A tyrosine on a glycine-flanked loop is the most distinctive feature of this site: a large aromatic side chain among very small neighbours. It belongs to pyridoxal kinase, the enzyme that phosphorylates vitamin B6, here in a form from the molting animals (Ecdysozoa). The binder is a small protein built from three helices.

Target, pyridoxal kinase: MKTVEERLKEERKNKRVLSIQSHVVSGYAGNKCSVFPLQLHGFEVDFINSVQFSQHTGHKVVRGQRLTKDDLDILYQGLKENGINKYSHILTGYCGDPSFLHTIANIVSDLKTLYKEDLLYVCDPVMGDGGEYVSCKIHVFNNCNI

Starting binder: GRSELVEALELEADFVLSREDIDEVDALHAISSLITVARALFESYARSSGDDDPEEADREVEKLERSFRRKFERKFRR

Predicted structure:
Amino acid sequence: MKTVEERLKEERKNKRVLSIQSHVVSGYAGNKCSVFPLQLHGFEVDFINSVQFSQHTGHKVVRGQRLTKDDLDILYQGLKENGINKYSHILTGYCGDPSFLHTIANIVSDLKTLYKEDLLYVCDPVMGDGGEYVSCKIHVFNNCNI
Amino acid sequence: GRSELVEALELEADFVLSREDIDEVDALHAISSLITVARALFESYARSSGDDDPEEADREVEKLERSFRRKFERKFRR
């Protein structure tokens, strides 16, 4: 029988998130919003910023960088080559770029091969329309094809 | 427990929405991300607790979403 302390340590090991979302310098978006709350609640979060923008794209002028699909792949391969691609959750935000989305799908597929039903895929489909609150229910996807 | 988790998530939403200079798009992004975090947390809690009702995580997230929608509407719609 495992002690309470041993169970808590195992639960912490099963709370590792790979988060592939946006970042903004000023304001709120993707990783900027979700990483700290996840950490507060006991998740260890490794995050990859799919973009780094000065602020959200609703402003008149936006500056920054977009991560390419090759850059994303290289980052994941580095984690994999060092044997630290160990996650219980993968979290993604909206992505309109099909080639970047394809690379995300490859990462999800690789993690699903490793962890099967133990991997939880969480999508955050942000649907803003004229300032309307996003009304879609956010669902956990155990078997998601992007 | 879950009541402490709900209270913390409610407080986090209140802190974000209390900022006078936050615009509507930033607020939507923050609230949407907190709901995503809540989903991940409730699912993780349900897995560690054993034979819970499989739909209870959905109901808890729906309650938080309604609460967050009311907070958002108080700030931006009324």

The tyrosine is Y28 of the target, between G27 and A29. Around it lie a target helix running through C33, P37 and H41, a strand patch with V17, H89, L91 and V122, and loops carrying H56, D118 and D124. In the starting model, the binder's V16, R19, I22, D26, H29 and A30 all meet Y28, while its helix 2 runs on towards the strands and the acidic loop. Structures and outcomes alike are computed predictions; none of this is measured binding.

Each design below changes the template, meaning the best design so far. A swap stays in the template only where the text says so.

Problem: R47 sits in helix 2 of the binder, near the target's E117–L120 stretch. What does R47P do there?

Solution: This design is a poorer predicted binder, so the template keeps R47. In the template, the R47 side chain hydrogen-bonds to the backbone of target E117 and D118 and lies against L120. The model finds no reliable placement for the proline variant, so its contacts can't be read. A likely reason for the loss is that proline has neither the positive charge nor the long polar side chain that arginine offers this acidic loop.

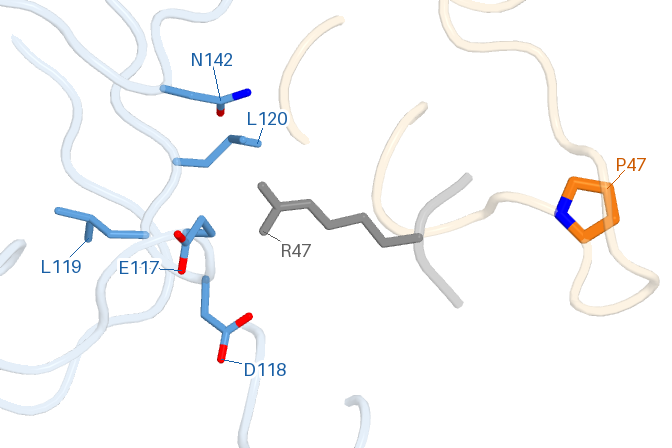
R47P near target residues E117, D118, L119 and L120, with the old side chain in gray, the new one in orange and the target's residues in blue. Dashes in these pictures mark polar contacts in a single prediction; some don't hold up in repeat predictions, and the text doesn't count them.

Problem: A40 is a small residue in helix 2, facing the target's strand patch. What if it becomes a large aromatic one, A40F?

Solution: A predicted gain, and F40 joins the template. A40 only grazes target F43, H89 and V122. F40 rests against all three and also reaches V17, L38 and L91. The binder shifts in the model, and some contacts go: E12 no longer hydrogen-bonds to target H41, S32 loses its hydrogen bond to D124, and H29 leaves the target's A29. The broad hydrophobic contact of the new ring probably outweighs those losses.

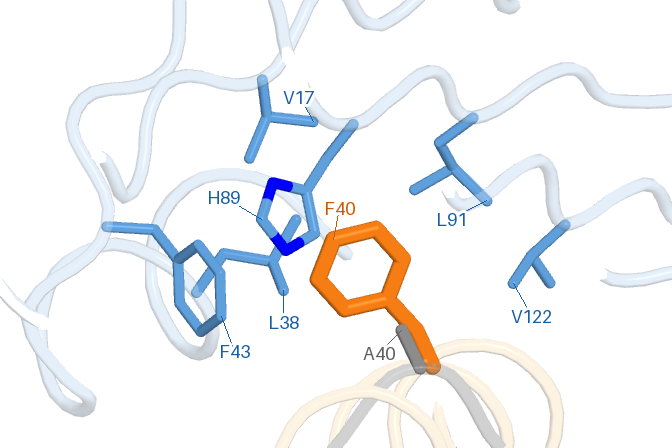
A40F among target residues V17, L38, F43, H89, L91 and V122.

Problem: I22 lies in the loop between helices 1 and 2, against the target's Y28. Does the branching of this side chain matter, as tested by I22L?

Solution: Hardly at all, by prediction: the design is level with the template, which keeps I22. Both side chains lie against Y28, although the binder's pose moves a little. Isoleucine and leucine are equally greasy and the same size, which may be why the exchange is neutral.

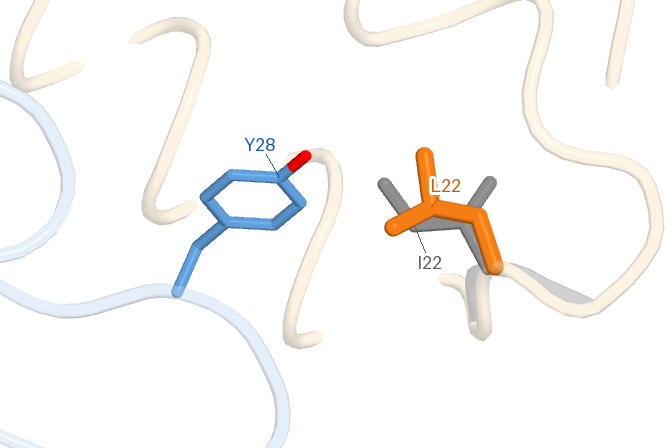
I22L beside target residue Y28.

Problem: V25 is at the start of helix 2, near the target's H56. What follows from trading it for a small polar residue, V25S?

Solution: The design is expected to be a much weaker binder, and V25 stays. V25 rests against H56, whereas S25 only brushes it. The pose shifts too. D23 loses its hydrogen bond to H56, and D26 loses both its contact with G27 and its hydrogen bond to the backbone of Y28. R47 gains a hydrogen bond to the backbone of L119 and contact with L120, without making up the difference. In this template, the smaller side chain may simply give too little hydrophobic contact.

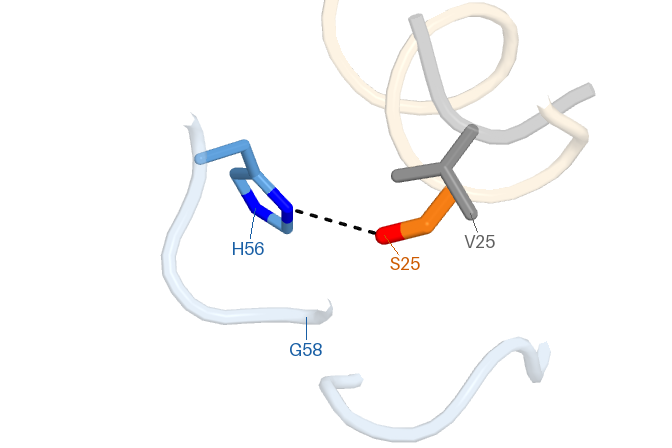
V25S near target residues H56 and G58.

Problem: Four swaps now come together: E12Y and V16I in helix 1, R47K in helix 2 and F72K in helix 3. How does the combination fare?

Solution: It is a better predicted binder, and all four swaps enter the template. E12 has no steady target contact, while Y12 lies against F36 and P37. I16 keeps V16's place on Y28. K47 still hydrogen-bonds to the backbone of E117 and D118 and now also rests on D118. Position 72 touches nothing before or after. Elsewhere, S33 gains a hydrogen bond to the backbone of G30, and A30 pairs with Y28 backbone to backbone, while D26 lets go of G27 and Y28. The aromatic contact from Y12 is a plausible contributor, but nothing here separates the four.

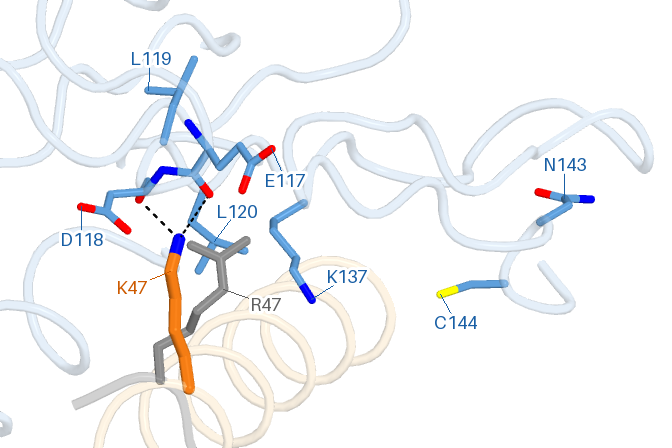
R47K near target residues E117, D118, L119, L120 and K137.

Problem: Another set of four: Y12H in helix 1, with L28F, I35V and S44Q in helix 2. What do they do as a group?

Solution: A large predicted loss, so none is kept. The contacts don't explain it well. H12 still lies against F36 and P37, F28 newly meets V126, G130 and Y133, V35 reaches Y133, and Q44 keeps the hydrogen bond to H89 while adding contact with F43. D26 also regains its hydrogen bond to the backbone of Y28. On the other side, S33 loses its bond to the backbone of G30, and A30 its backbone pairing with Y28. Which swap does the harm is unknown.

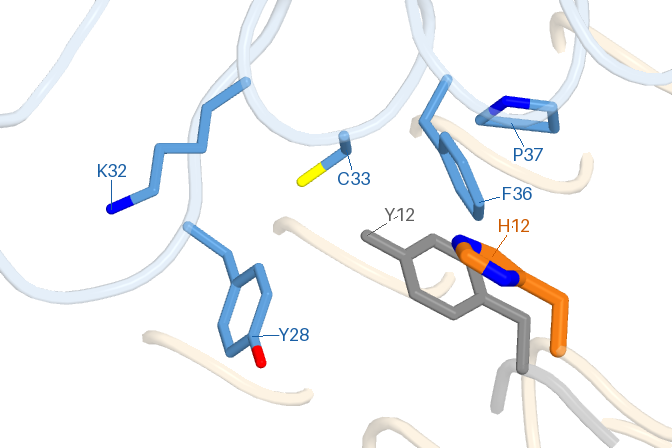
Y12H near target residues Y28, K32, C33, F36 and P37.

Problem: Can the aromatic contacts be enlarged at two places, with L9F in helix 1 and F40W in helix 2?

Solution: This pair is predicted to bind far more weakly, and the template keeps L9 and F40. F9 rests against P37, which L9 only grazes, and W40 touches the same residues as F40. Yet S33 loses its hydrogen bond to the backbone of G30, L34 leaves C33, and the binder's R19 comes close to the target's K32, a like charge. Tryptophan is larger than phenylalanine, so crowding at position 40 is possible, but the pair leaves that unproven.

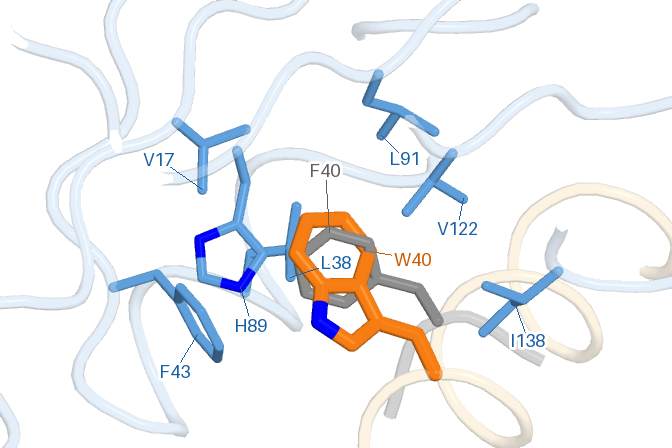
F40W among target residues V17, L38, F43, H89, L91 and V122.

Problem: What if the same two positions take tyrosine instead, L9Y with F40Y?

Solution: Again the design is a far poorer predicted binder, and the template is unchanged. The model gives no dependable position for either tyrosine, so there are no new contacts to compare. One possible reason is that tyrosine brings a polar hydroxyl to position 40, where F40 is surrounded mostly by hydrophobic residues. The pairing with L9Y keeps that tentative.

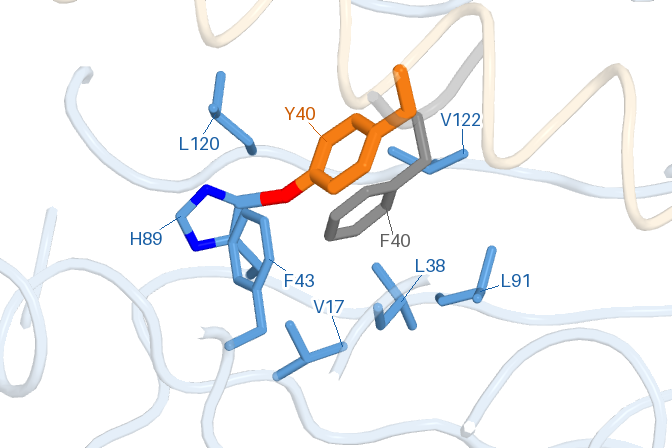
F40Y among target residues V17, L38, F43, H89, L91 and V122.

Problem: V25S returns, this time in the newer template and joined by L5I in helix 1. Does the company change the result?

Solution: It does: this design is expected to be a stronger binder, and both swaps are carried forward. The direct contacts say little, since I5 grazes H41 just as L5 did, and S25 has no steady contact where V25 rested on H56. D23 also loses its hydrogen bond to H56. In exchange, S44 now lies against F43, and D58 in helix 3 forms a salt bridge with K137. That pairing of opposite charges may help. Whether L5I or the altered template makes S25 acceptable can't be told.

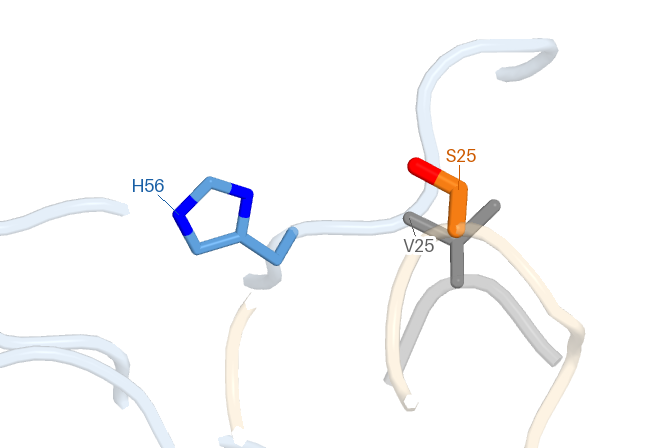
V25S near target residue H56.

Problem: Two helix 2 residues change together, H29A near the target's H56 and S32R near its D124. What does the pair bring?

Solution: A predicted gain, and both swaps stay. S32 already hydrogen-bonds to D124 and rests on Y133. R32 keeps the contact with Y133, adds V126, and forms a salt bridge with D124. The binder's new A29 still lies against H56, despite being much smaller than histidine, and S25 picks up a hydrogen bond to H56. Arginine's positive charge suits the acidic D124, which is a likely part of the improvement, though H29A isn't tested apart from it.

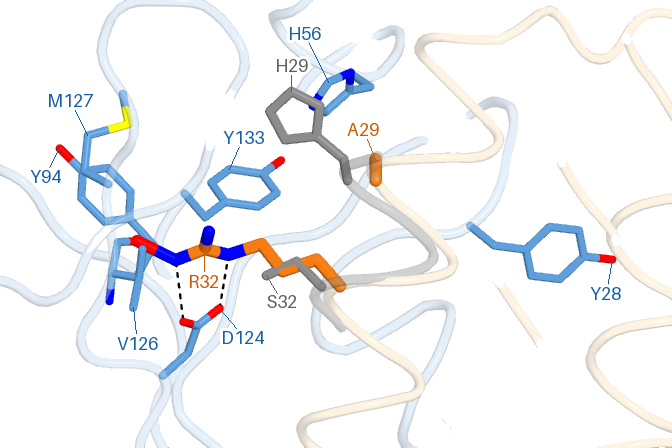
S32R and H29A near target residues H56, D124, V126 and Y133.

Problem: Position 47 holds lysine in the template. Does it matter which positive residue sits there, as K47R asks?

Solution: The prediction shows no real difference, and K47 stays. K47 hydrogen-bonds to the backbone of E117 and D118, while R47 keeps only the bond to D118. Both rest against D118. The shared positive charge probably counts for more than the exact shape of the side chain.

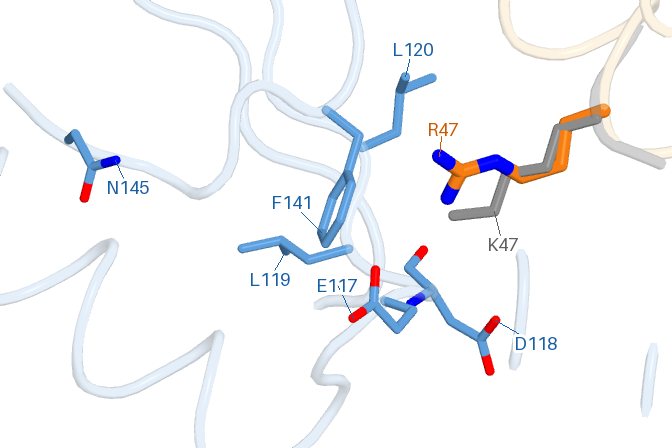
K47R near target residues E117, D118, L119 and L120.

Problem: E43, in helix 2, lies against the target's L120. What does the shorter, uncharged side chain of E43N change?

Solution: Next to nothing: the design is predicted to bind about as well as the template, which keeps E43. N43 only brushes L120, so contact is lost without a visible cost. This contact seems to carry little of the predicted binding.

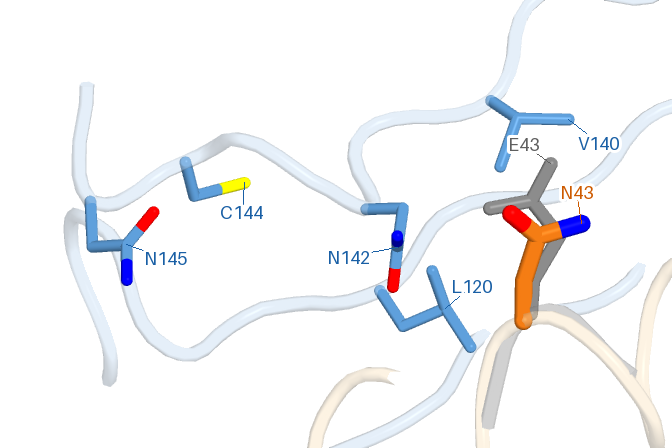
E43N near target residues L120, V140 and N142.

Problem: S25 hydrogen-bonds to target H56 in the current template. What if the position turns greasy again, with S25L?

Solution: The outcome is a predicted tie, and S25 remains. L25 gives up the bond to H56 and rests against H59 instead. D23 gains a hydrogen bond to H59, and A30 pairs with the backbone of Y28, while D26 moves off H59. The gains and losses plausibly cancel.

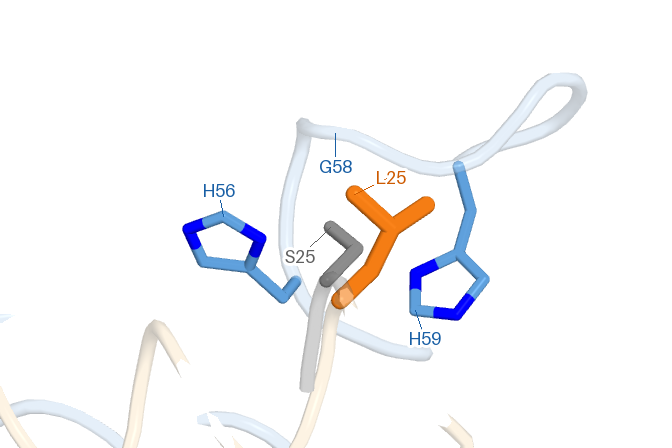
S25L near target residues H56, G58 and H59.

Problem: What happens when helix 2 receives F40P and E43R at once?

Solution: The design is a far poorer predicted binder, and neither swap is kept. P40 only grazes F43 and H89, losing F40's wide contact with V17, L38, L91 and V122. R43 leaves L120 and just brushes I146. Hydrogen bonds disappear as well: Y12 to the backbone of C33, S44 to H89, and K47 to the backbone of E117. Proline lacks the aromatic ring and tends to disrupt helices, so it is the likelier culprit, though the two swaps aren't separated.

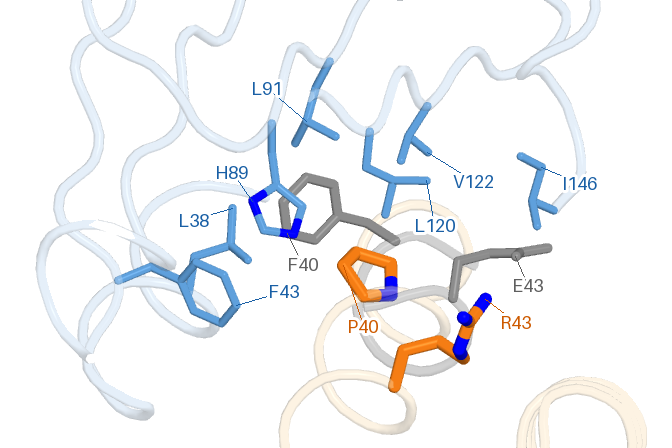
F40P and E43R near target residues L38, F43, H89, L91, L120 and V122.

Problem: A8 sits in helix 1, close to the target's L40 and H41. What does one added hydroxyl do, in A8S?

Solution: It brings a predicted gain, and S8 enters the template. A8 merely grazes L40 and H41, whereas S8 hydrogen-bonds to H41. I5, close by in the same helix, now rests firmly on H41 too. A small polar group that can bond with histidine is a reasonable explanation.

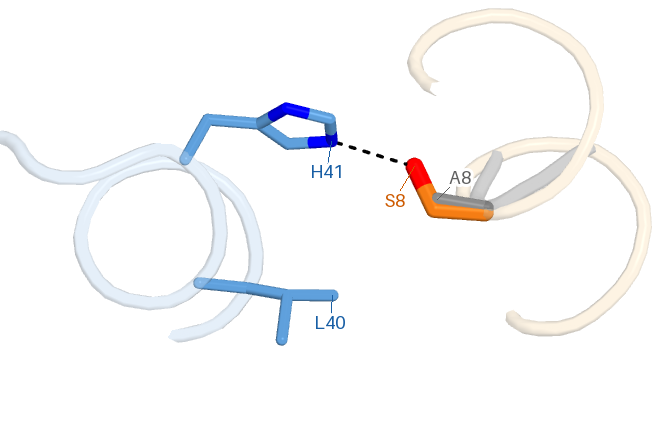
A8S near target residues L40 and H41.

Problem: Four swaps again: Y12F in helix 1, R19A in the loop, and L34E and L41V in helix 2. What is their joint effect?

Solution: This design is expected to be a much weaker binder, and the template stands. F12 keeps F36 and P37 but loses C33, including the hydrogen bond to its backbone. A19 drops R19's hydrogen bond to S26. E34 only grazes C33, where L34 rested on it, and V41 keeps H41 but leaves L38 and F43. Each swap gives up some contact, which may add up, but the share of each is unknown.

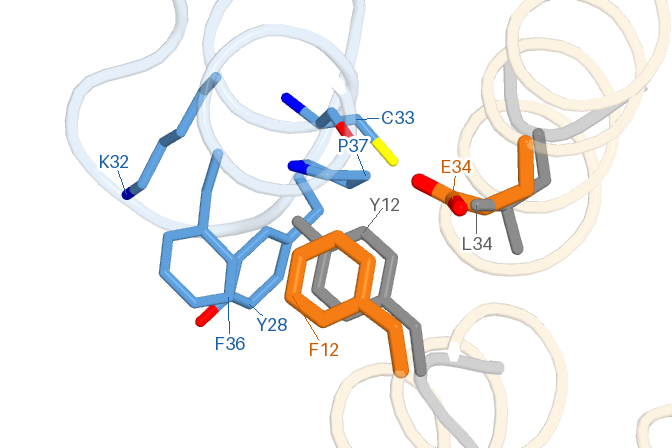
Y12F and L34E near target residues K32, C33, F36 and P37.

Problem: L9, in helix 1, now lies against the target's P37. Can it be replaced by proline, L9P?

Solution: Not according to the model, which predicts a large loss; L9 stays. P9 leaves P37 and barely reaches H41. I5 comes away from H41, Y12 loses its hydrogen bond to the backbone of C33, and R32 no longer rests on D124. Proline tends to break helices, so a disturbed helix 1 could account for the spread of losses.

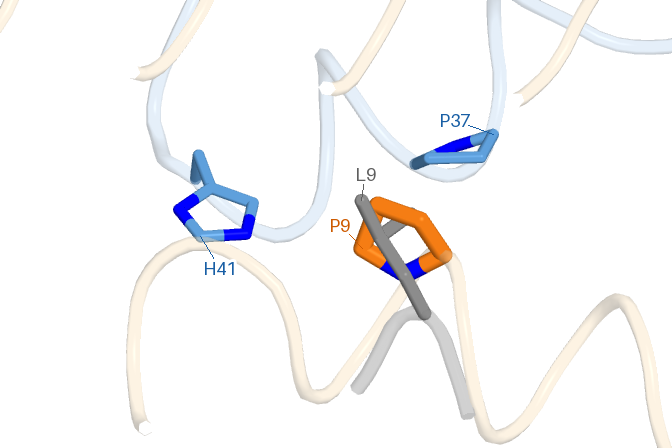
L9P near target residues P37 and H41.

Problem: What do L11E in helix 1 and E43S in helix 2 do together?

Solution: The design comes out even with the template, which keeps L11 and E43. Position 11 has no steady target contact with either residue. S43 stays on L120 and adds V140. R32 loses its salt bridge with D124, yet the prediction doesn't suffer, and the contacts don't show why.

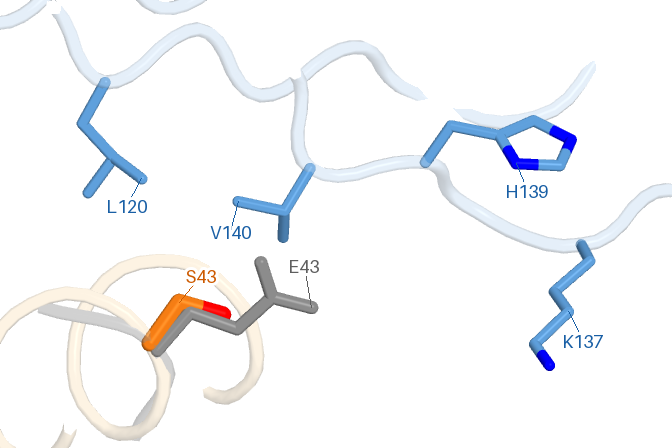
E43S near target residues L120, K137, H139 and V140.

The best design overall is the one that gained A8S. It also carries L5I, E12Y, V16I, V25S, H29A, S32R, A40F, R47K and F72K, and it is predicted to bind far more strongly than the starting binder.

Final binder: GRSEIVESLELYADFILSREDIDESDALAAIRSLITVARFLFESYAKSSGDDDPEEADREVEKLERSFRRKKERKFRR

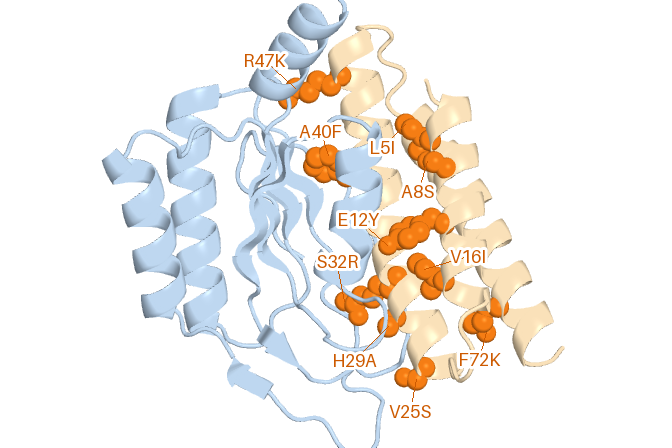
The whole final complex, with the target in pale blue, the binder in pale orange and the side chains that differ from the start as orange spheres.

What the predictions favor is a binder that fills the strand patch first. Position 40 wants phenylalanine, in contact with V17, L38, F43, H89, L91 and V122. Alanine is poorer there, and the designs with tryptophan, tyrosine or proline all fall far behind, though each of those carried a second swap.

Near the acidic loop, position 47 wants a positive side chain, lysine or arginine alike, and not proline. Arginine at 32 suits D124, but it arrived with H29A, and a later design loses its salt bridge at no predicted cost, so its weight is uncertain.

Along helix 1, the predictions favor serine at 8 for H41, leucine at 9 for P37, and tyrosine at 12 for C33, F36 and P37. Proline at 9 is clearly disfavored. The case for tyrosine at 12 rests only on grouped swaps.

Other positions are more forgiving. Isoleucine and leucine are equivalent at 22 against Y28, and asparagine can replace glutamate at 43. Position 25 depends on its surroundings: serine is costly in an early template, acceptable later alongside L5I, and then level with leucine. Above all, avoid proline within the contacting helices, and don't expect a longer contact list alone to mean a stronger predicted binder.